# Fitting a minibinder to a VapC toxin

The surface this binder covers runs from a partly charged helix near the target's N-terminus to a largely hydrophobic stretch where the backbone is available for strand pairing. The target is a bacterial VapC family toxin from a type II toxin-antitoxin system. The binder, 88 residues long, meets it with two helices, a short strand and the flanking loops. Every structure and outcome here is computed, and none is measured.

Target sequence: MRRPPASLERRVKVCIEANEPVAMSAVVYAEIRSGIAIAGNPQRHVESFGRLRAWLPVDDWTVEAAEAYTDICAALKPTGNLIGAMDMLIAAHALALGATLVTNNEKEFGRVPGLKVENWTK

Starting binder sequence: SETEEERRERQRRIIAALRKVMLEELREWRAAGMSKEEMRRRFKREVMAAKRAPVPEPLFSPEVSLSKMSDEELDRVADEVFERLEAE

Modelled complex:
């Protein structure tokens, strides 16, 4: 993982200061951390992840997320519109929290009924 | 859905937060020896970049009033923050 952009860190600090916290799912944590471990824990990537964690909170995946996951499966599986397995878990987590999911991958996540999606590059 | 008053209150909070965070950064740049001209030029660029920060991985966010601010509003806030720094 490369160093996160200063503009993102700044935006997250503004959100926290305004009491509108930004966070990542523990599922996203697992994706990032496992990728670093698979690469042999390069020092640069371990340090970059440590810096990210200093200002970006992680939300635990919950039973409420599991219930939302069942709703997504019921909505998407009969129509053949399933998205990637990890993306399903992330979307379920956002729905359970009533949170907006910020992503550059609007095409995949836009298929999830009821999920609020933003792309901050737009 | 959010009422008009709720939207305005959220916007006031995000603007106040933006001012505070940006002023702290300006003080850090000044302490690091950046000239006033460099600070003014960089500051406007960095404020605009914060509005459109790309994310490498998905994030959870409330509805964020910063995304809904016009570029003109952001530019005005940037000028106000810089003037506060100069008054110090």
């Amino acid at each position: 993982m490369r160093r996160p952009p200063a503009s993102l860190e700044r935006r997250v600090k503004v959100c926290i200061e305004a009491n509108e916290p930004v966070a990542m799912s523990a599922v996203v944590y697992a994706e990032i951390r496992s990728g670093i471990a698979i690469a042999g824990n390069p020092q640069r990537h371990v340090e970059s992840f440590g810096r990210l964690r200093a200002w970006l909170p992680v939300d635990d995946w919950t039973v409420e997320a599991a219930e939302a996951y069942t709703d997504i499966c019921a909505a998407l599986k009969p129509t053949g519109n399933l998205i990637g397995a990890m993306d399903m878990l992330i979307a379920a987590h956002a729905l359970a929290l009533g949170a907006t999911l910020v992503t550059n991958n609007e095409k995949e996540f836009g298929r999830v009924p009821g999920l609020k999606v933003e792309n901050w590059t737009k | 859905s959010e009422t008009e008053e709720e939207r305005r209150e959220r916007q006031r909070r995000i603007i106040a937060a933006l001012r505070k965070v940006m002023l702290e950064e300006l003080r850090e740049w000044r302490a690091a020896g950046m000239s006033k001209e460099e600070m003014r030029r960089r500051f406007k660029r960095e404020v605009m970049a914060a509005k459109r920060a790309p994310v490498p991985e998905p994030l959870f966010s409330p509805e964020v009033s910063l995304s809904k601010m016009s570029d003109e509003e952001l530019d005005r806030v940037a000028d106000e923050v810089f003037e506060r720094l100069e008054a110090e």

Edits always refer to the binder, and each trial is made on, and compared with, the best design so far.

## The second helix and the strand

What happens with A50T, in the second helix, together with P62A, just past the strand? The pair outperforms the starting design in silico and is carried forward. A50 only grazes the target, whereas T50 rests against target R10 and R11 and hydrogen-bonds to R10. A62 trades proline's contact with target E20 for a backbone hydrogen bond with target P21, plausibly because alanine has the amide hydrogen that proline lacks. Either edit could account for the gain.

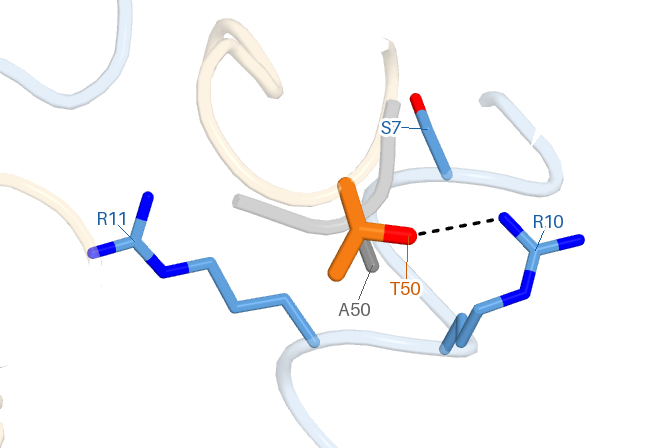
A50T beside target S7, R10 and R11, with the old side chain gray, the new one orange and target residues blue. In every panel, a dashed line is a polar contact in that particular model; the discussion ignores those that don't recur across predictions.

How does L59Q, in the strand, fare? It underperforms badly in silico. L59 lies against target L56 while its backbone pairs with target V102; with glutamine, the binder cannot be placed reliably. A polar amide probably suits these hydrophobic surroundings poorly.

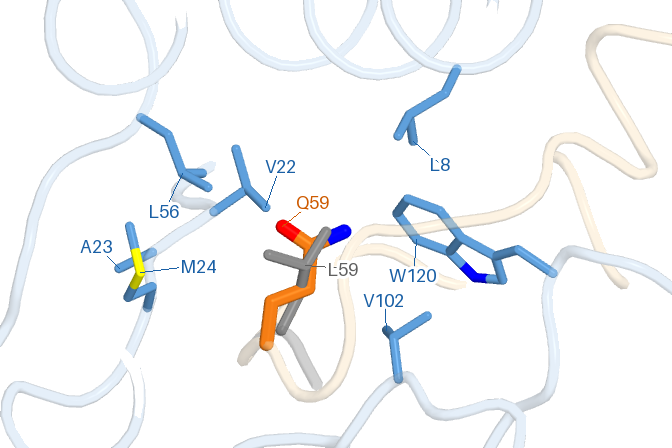
L59Q with target V22, M24, L56 and V102.

What about L59K at the same position? This too underperforms by a wide margin in silico, with no dependable pose. Lysine has a long carbon chain, but it brings a charge to where leucine meets target L56. Together, the two substitutions suggest that this site needs a nonpolar side chain.

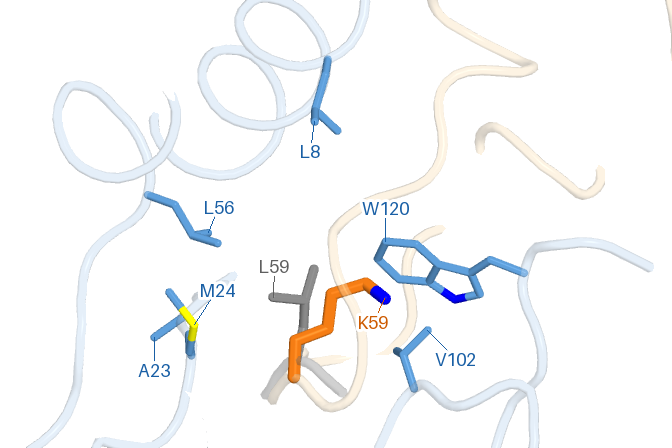
L59K with target M24, L56, V102 and W120.

## The strand and its flanking loops

What follows from K20R, in the first helix, with S67W, in the loop after the strand? In silico the design performs about the same, and neither edit is kept. R20 preserves lysine's salt bridge to target E17. W67 exchanges serine's hydrogen bond to target R11 for contact with target V14, while binder L66 loses touch with R11. The gains and losses may cancel.

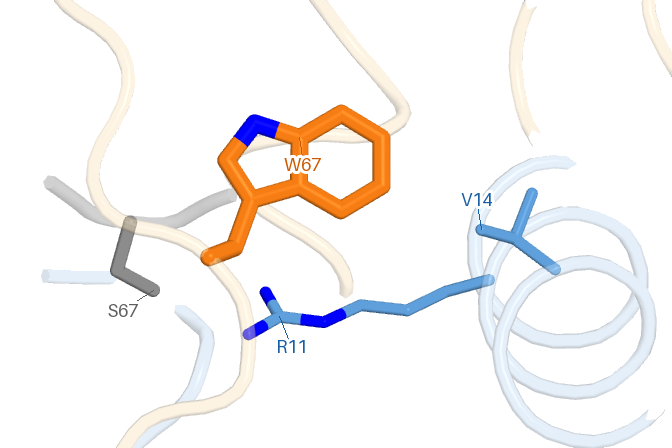
S67W near target R11 and V14, with the old binder laid onto the new pose.

How does the loop before the strand respond to A53W? The design underperforms severely in silico. A53 nestles against target S7 and L8 and forms a backbone hydrogen bond with target W120. Tryptophan yields no trustworthy complex, probably because its double ring is too large for that space.

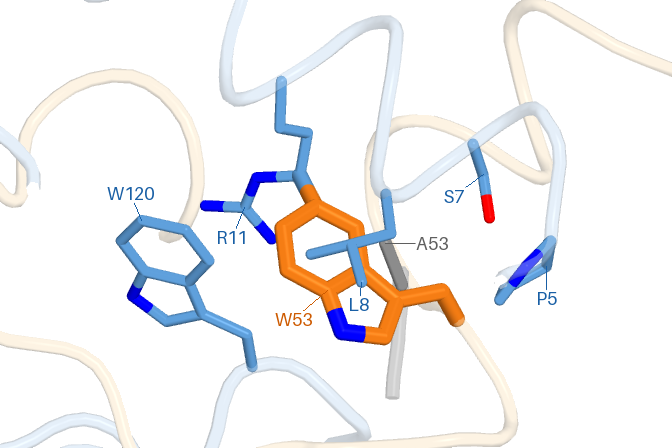
A53W among target S7, L8, R11 and W120.

What does S61V do in the strand? It outperforms the best design so far in silico and is retained. Valine keeps serine's backbone pairing with target T100 and adds contact with target T100, V102 and W120. Its branched, nonpolar side chain favors strand geometry and seems to cover surface that serine leaves bare. Nearby, binder E63 reaches target E20, and binder S67 hydrogen-bonds to target W120.

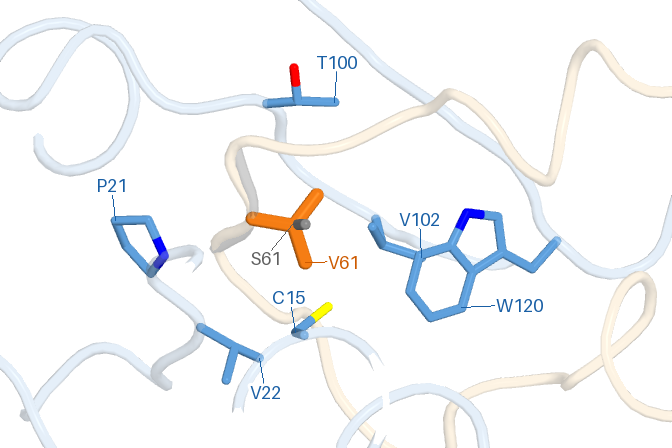
S61V with target V22, T100, V102 and W120.

## The first helix and the loop after the strand

How do L18Y and V21L fare together in the first helix? They underperform heavily in silico. Y18 still meets target V14, and L21, like valine, meets target K13, V14 and E17. Elsewhere, binder A17 loses V14 and binder E46 loses a backbone hydrogen bond with target R10. Larger side chains may disturb the seating of the helices, though neither edit can be singled out.

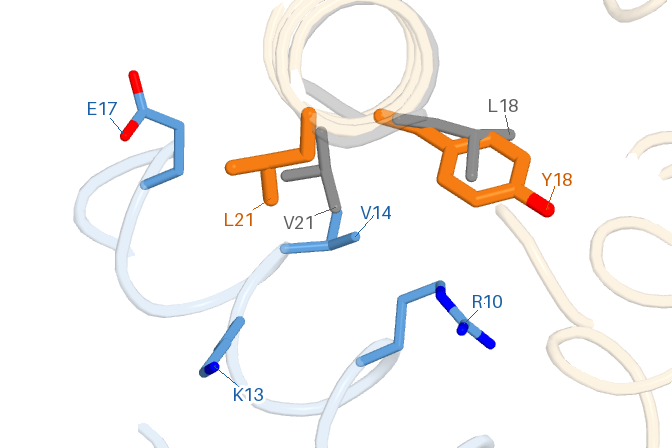
L18Y and V21L facing target K13, V14 and E17.

What is the effect of reversing a loop charge with E63R? The design strongly underperforms in silico. E63 forms a salt bridge with target R11 and lies against target C15 and E20, while R63 merely brushes E20. Binder S67 also loses its hydrogen bond to target W120. Replacing attraction to R11 with a like charge is a likely cause.

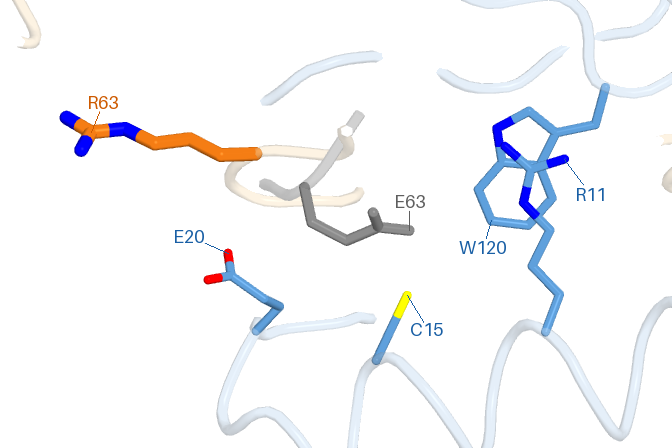
E63R near target R11, C15 and E20.

What does the neighboring V64I do? Performance in silico is essentially unchanged, so valine stays. Both side chains sit against target T100 and E118, and isoleucine's extra carbon finds no new partner.

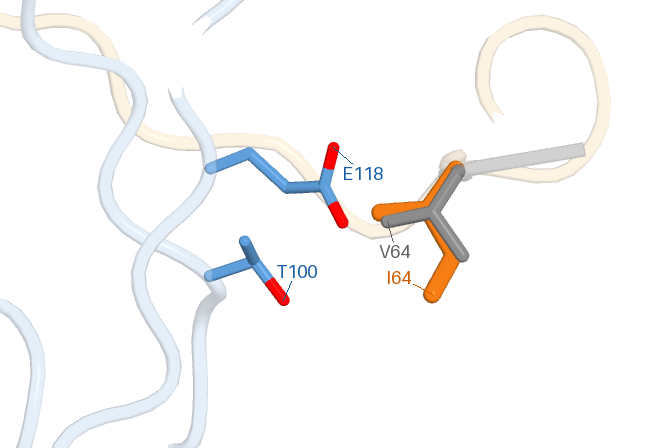
V64I beside target T100 and E118.

What comes of combining R10A in the first helix with the loop edits P56A, A62E and S67A? The set underperforms in silico. Binder A10 gives up most of arginine's contact with target E20, and A67 cannot make serine's hydrogen bonds to target R11, E118 and W120. Binder position 56 has little contact either way, and E62 keeps the backbone bond to target P21. The losses at 10 and 67 are plausible causes, but no edit is isolated.

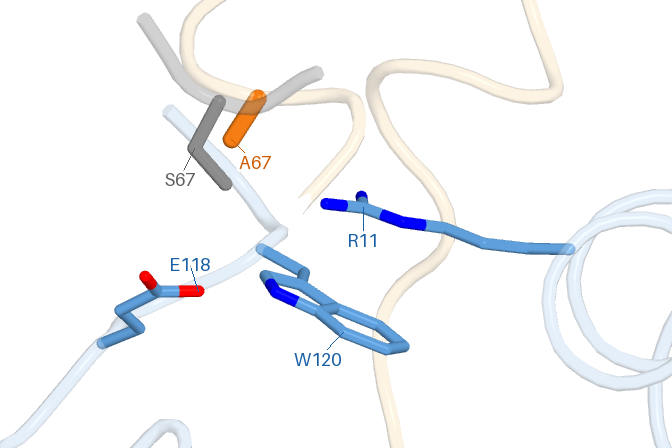
S67A with target R11, E118 and W120.

How does L66Q fare in the loop after the strand? In silico, it underperforms the best design so far. Leucine leans on target R11, which glutamine hardly reaches, and binder S67 loses its hydrogen bond to target E118. Arginine has a hydrocarbon stem beneath its charged tip, so a nonpolar neighbor may help hold this loop in place.

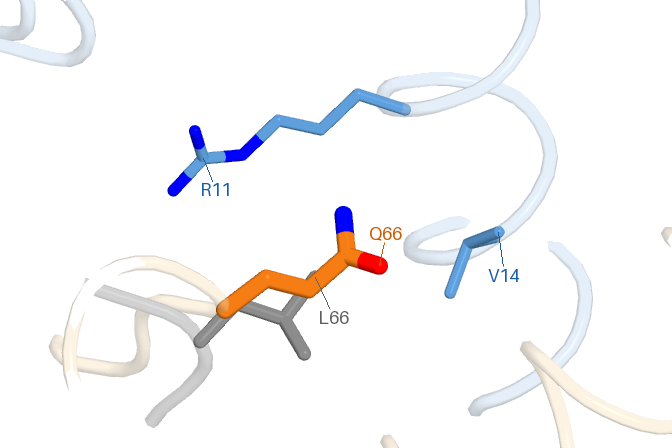
L66Q near target R11 and V14.

Back in the first helix, what does L18N do? It underperforms sharply in silico. Asparagine still touches target V14, but binder V55, E63 and V64 lose contact with target W120, E20 and E118, respectively, while a few contacts form elsewhere. The local contacts do not explain so large a drop. Asparagine is polar and a poor helix former, and the earlier tyrosine result is also compatible with a preference for leucine's shape and nonpolar character.

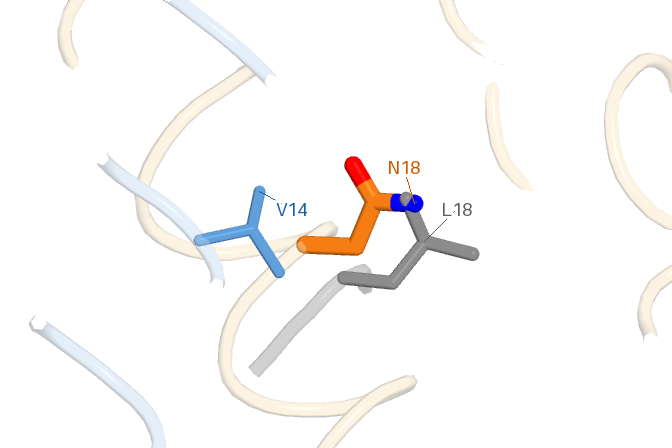
L18N beside target V14.

What about E25N, farther along that helix? The design holds about level in silico, and the edit is not adopted. N25 stays against target R10 but loses glutamate's salt bridge to it. That bridge appears dispensable, perhaps because binder E46 and T50 also engage R10.

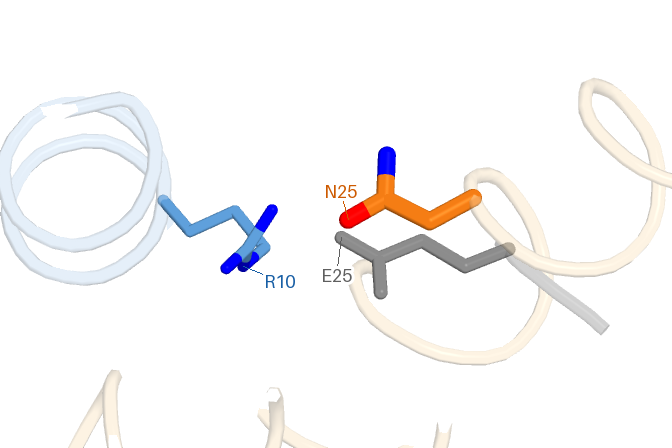
E25N beside target R10.

## From the second helix into the strand

What results from T50E, in the second helix, with P54L, in the following loop? The pair underperforms drastically in silico, leaving the binder's position uncertain. T50 fits against target R10 and R11 and hydrogen-bonds to R10, whereas P54 only skims the target. Glutamate might fit poorly despite its complementary charge, or removing proline might loosen the loop; this trial cannot distinguish the two.

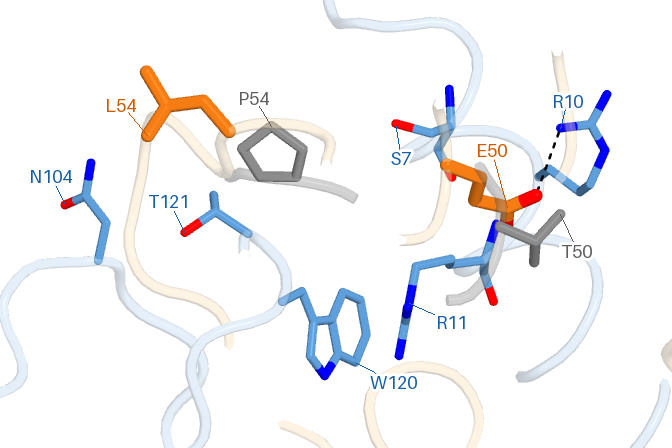
T50E and P54L with target S7, R10, R11, W120 and T121.

How does R52Y fare in that loop? It outperforms in silico and becomes part of the best design so far. Arginine makes only glancing contacts, while tyrosine settles against target K122. An aromatic ring can lie along lysine's carbon chain, and the edit removes a positive charge near another, so both effects may help. Binder L59 and V61 gain contact with target V22, although binder R10 and R13 lose interactions with target E20.

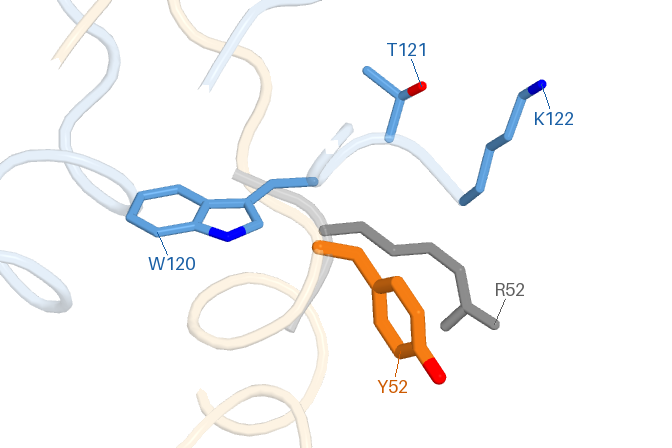
R52Y near target W120, T121 and K122.

What does E57F do just before the strand? It makes little difference in silico and is not kept from this trial. Glutamate touches target V28 and I32 and sits near the like charge of target E31. Phenylalanine removes that charge and extends the contact to target M24, L52 and L56. The chemistry looks suitable, but binder I14, V61 and S65 lose contacts, which may offset the benefit.

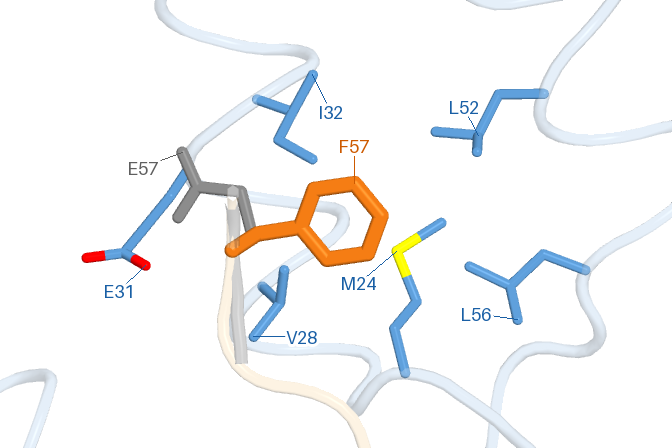
E57F among target M24, V28, E31, I32, L52 and L56.

What happens when I14S, in the first helix, accompanies the loop edit A53P? Together they underperform in silico. Binder S14 replaces isoleucine's nonpolar contact with target V14 by a hydrogen bond to target E20. P53 keeps alanine's contacts with target S7 and L8 and also lies against target R11 and W120, but binder V55 loses target L8 and T103. Giving up isoleucine may be the cost, though the edits are not separated.

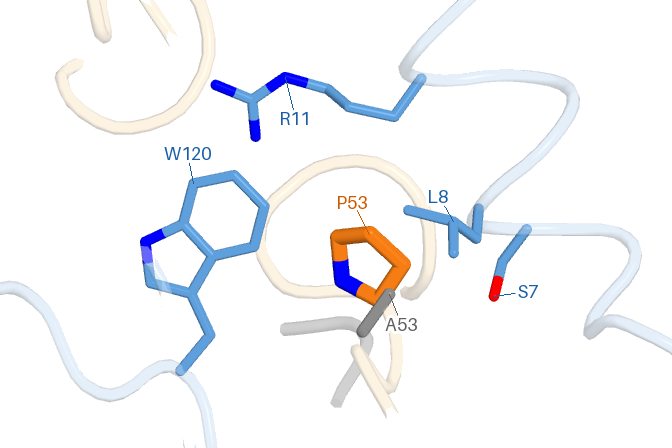
A53P with target S7, L8, R11 and W120.

How does the strand respond to F60Y with V61P? The design underperforms by a large margin in silico, and no reliable pose emerges. F60 pairs its backbone with target A23 and sits among target M24, H93, A94, L97, A99 and L101, a mostly nonpolar pocket that may not accommodate tyrosine's hydroxyl. Proline lacks the amide hydrogen that V61 can offer in pairing with target T100. Either change could be disruptive.

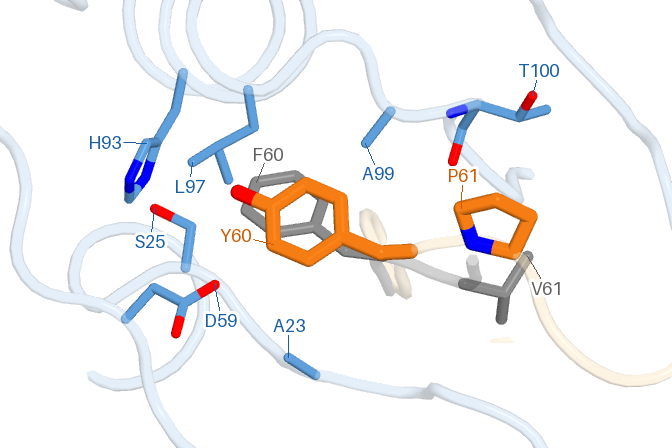
F60Y and V61P with target A23, H93, L97, A99 and T100.

What comes of the loop edits A53P, E57F and E63D together with E86L in the third helix? The combination outperforms the best design so far in silico, and all four edits are kept. P53 again touches target S7, L8, R11 and W120, and F57 fills its hydrophobic patch, now also reaching target M1 and L8. D63 keeps the negative charge and the contact with target E20, while position 86 makes no lasting target contact before or after. Since E57F alone changes little and A53P also appears in an underperforming pair, the gain can be credited only to the combination.

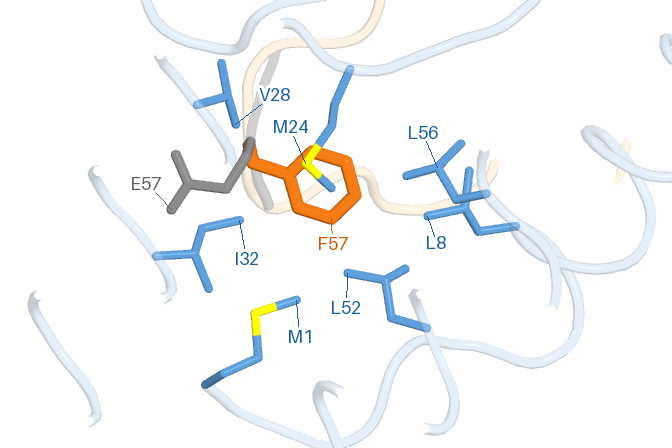
E57F among target M1, L8, M24, V28, I32, L52 and L56.

## The whole interface

The best design overall carries A50T, R52Y, A53P, E57F, S61V, P62A, E63D and E86L. It far outperforms the starting design in silico, and its interface is predicted with confidence.

Final binder sequence: SETEEERRERQRRIIAALRKVMLEELREWRAAGMSKEEMRRRFKREVMATKYPPVPFPLFVADVSLSKMSDEELDRVADEVFERLLAE

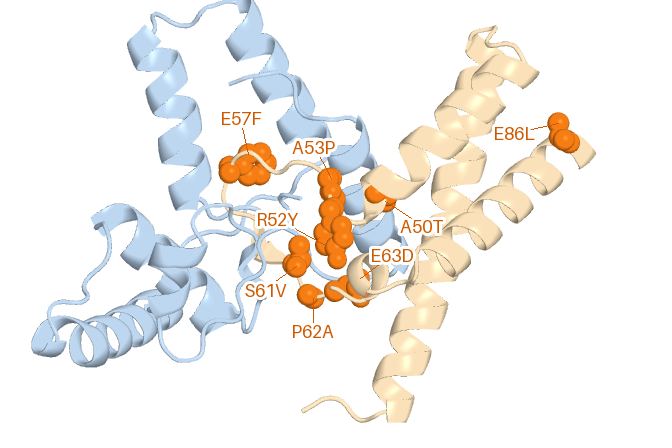
The final complex, with the target pale blue, the binder pale orange and side chains that differ from the start as orange spheres.

The predictions favor a nonpolar binder strand whose backbone, with that of residue 62, pairs with target P21, A23, T100 and V102. That means leucine at binder position 59, phenylalanine in the pocket at 60 and valine at 61. In the preceding loop they favor tyrosine at 52 against target K122 and a compact residue at 53. Phenylalanine at 57 suits the patch around target V28 and I32, although it brings no clear gain alone.

Along the target's N-terminal helix, the favored design places binder L18 and V21 against target V14, and a positive residue at 20 opposite target E17. Binder E46 and T50 engage target R10, while L66 and S67 meet target R11. Position 63 stays acidic.

The predictions argue against polar or charged side chains at binder position 59, tryptophan at 53, asparagine at 18, arginine at 63 and glutamine at 66. Proline within the strand and larger residues facing target V14 from the first helix also look risky, though that evidence comes only from combined edits.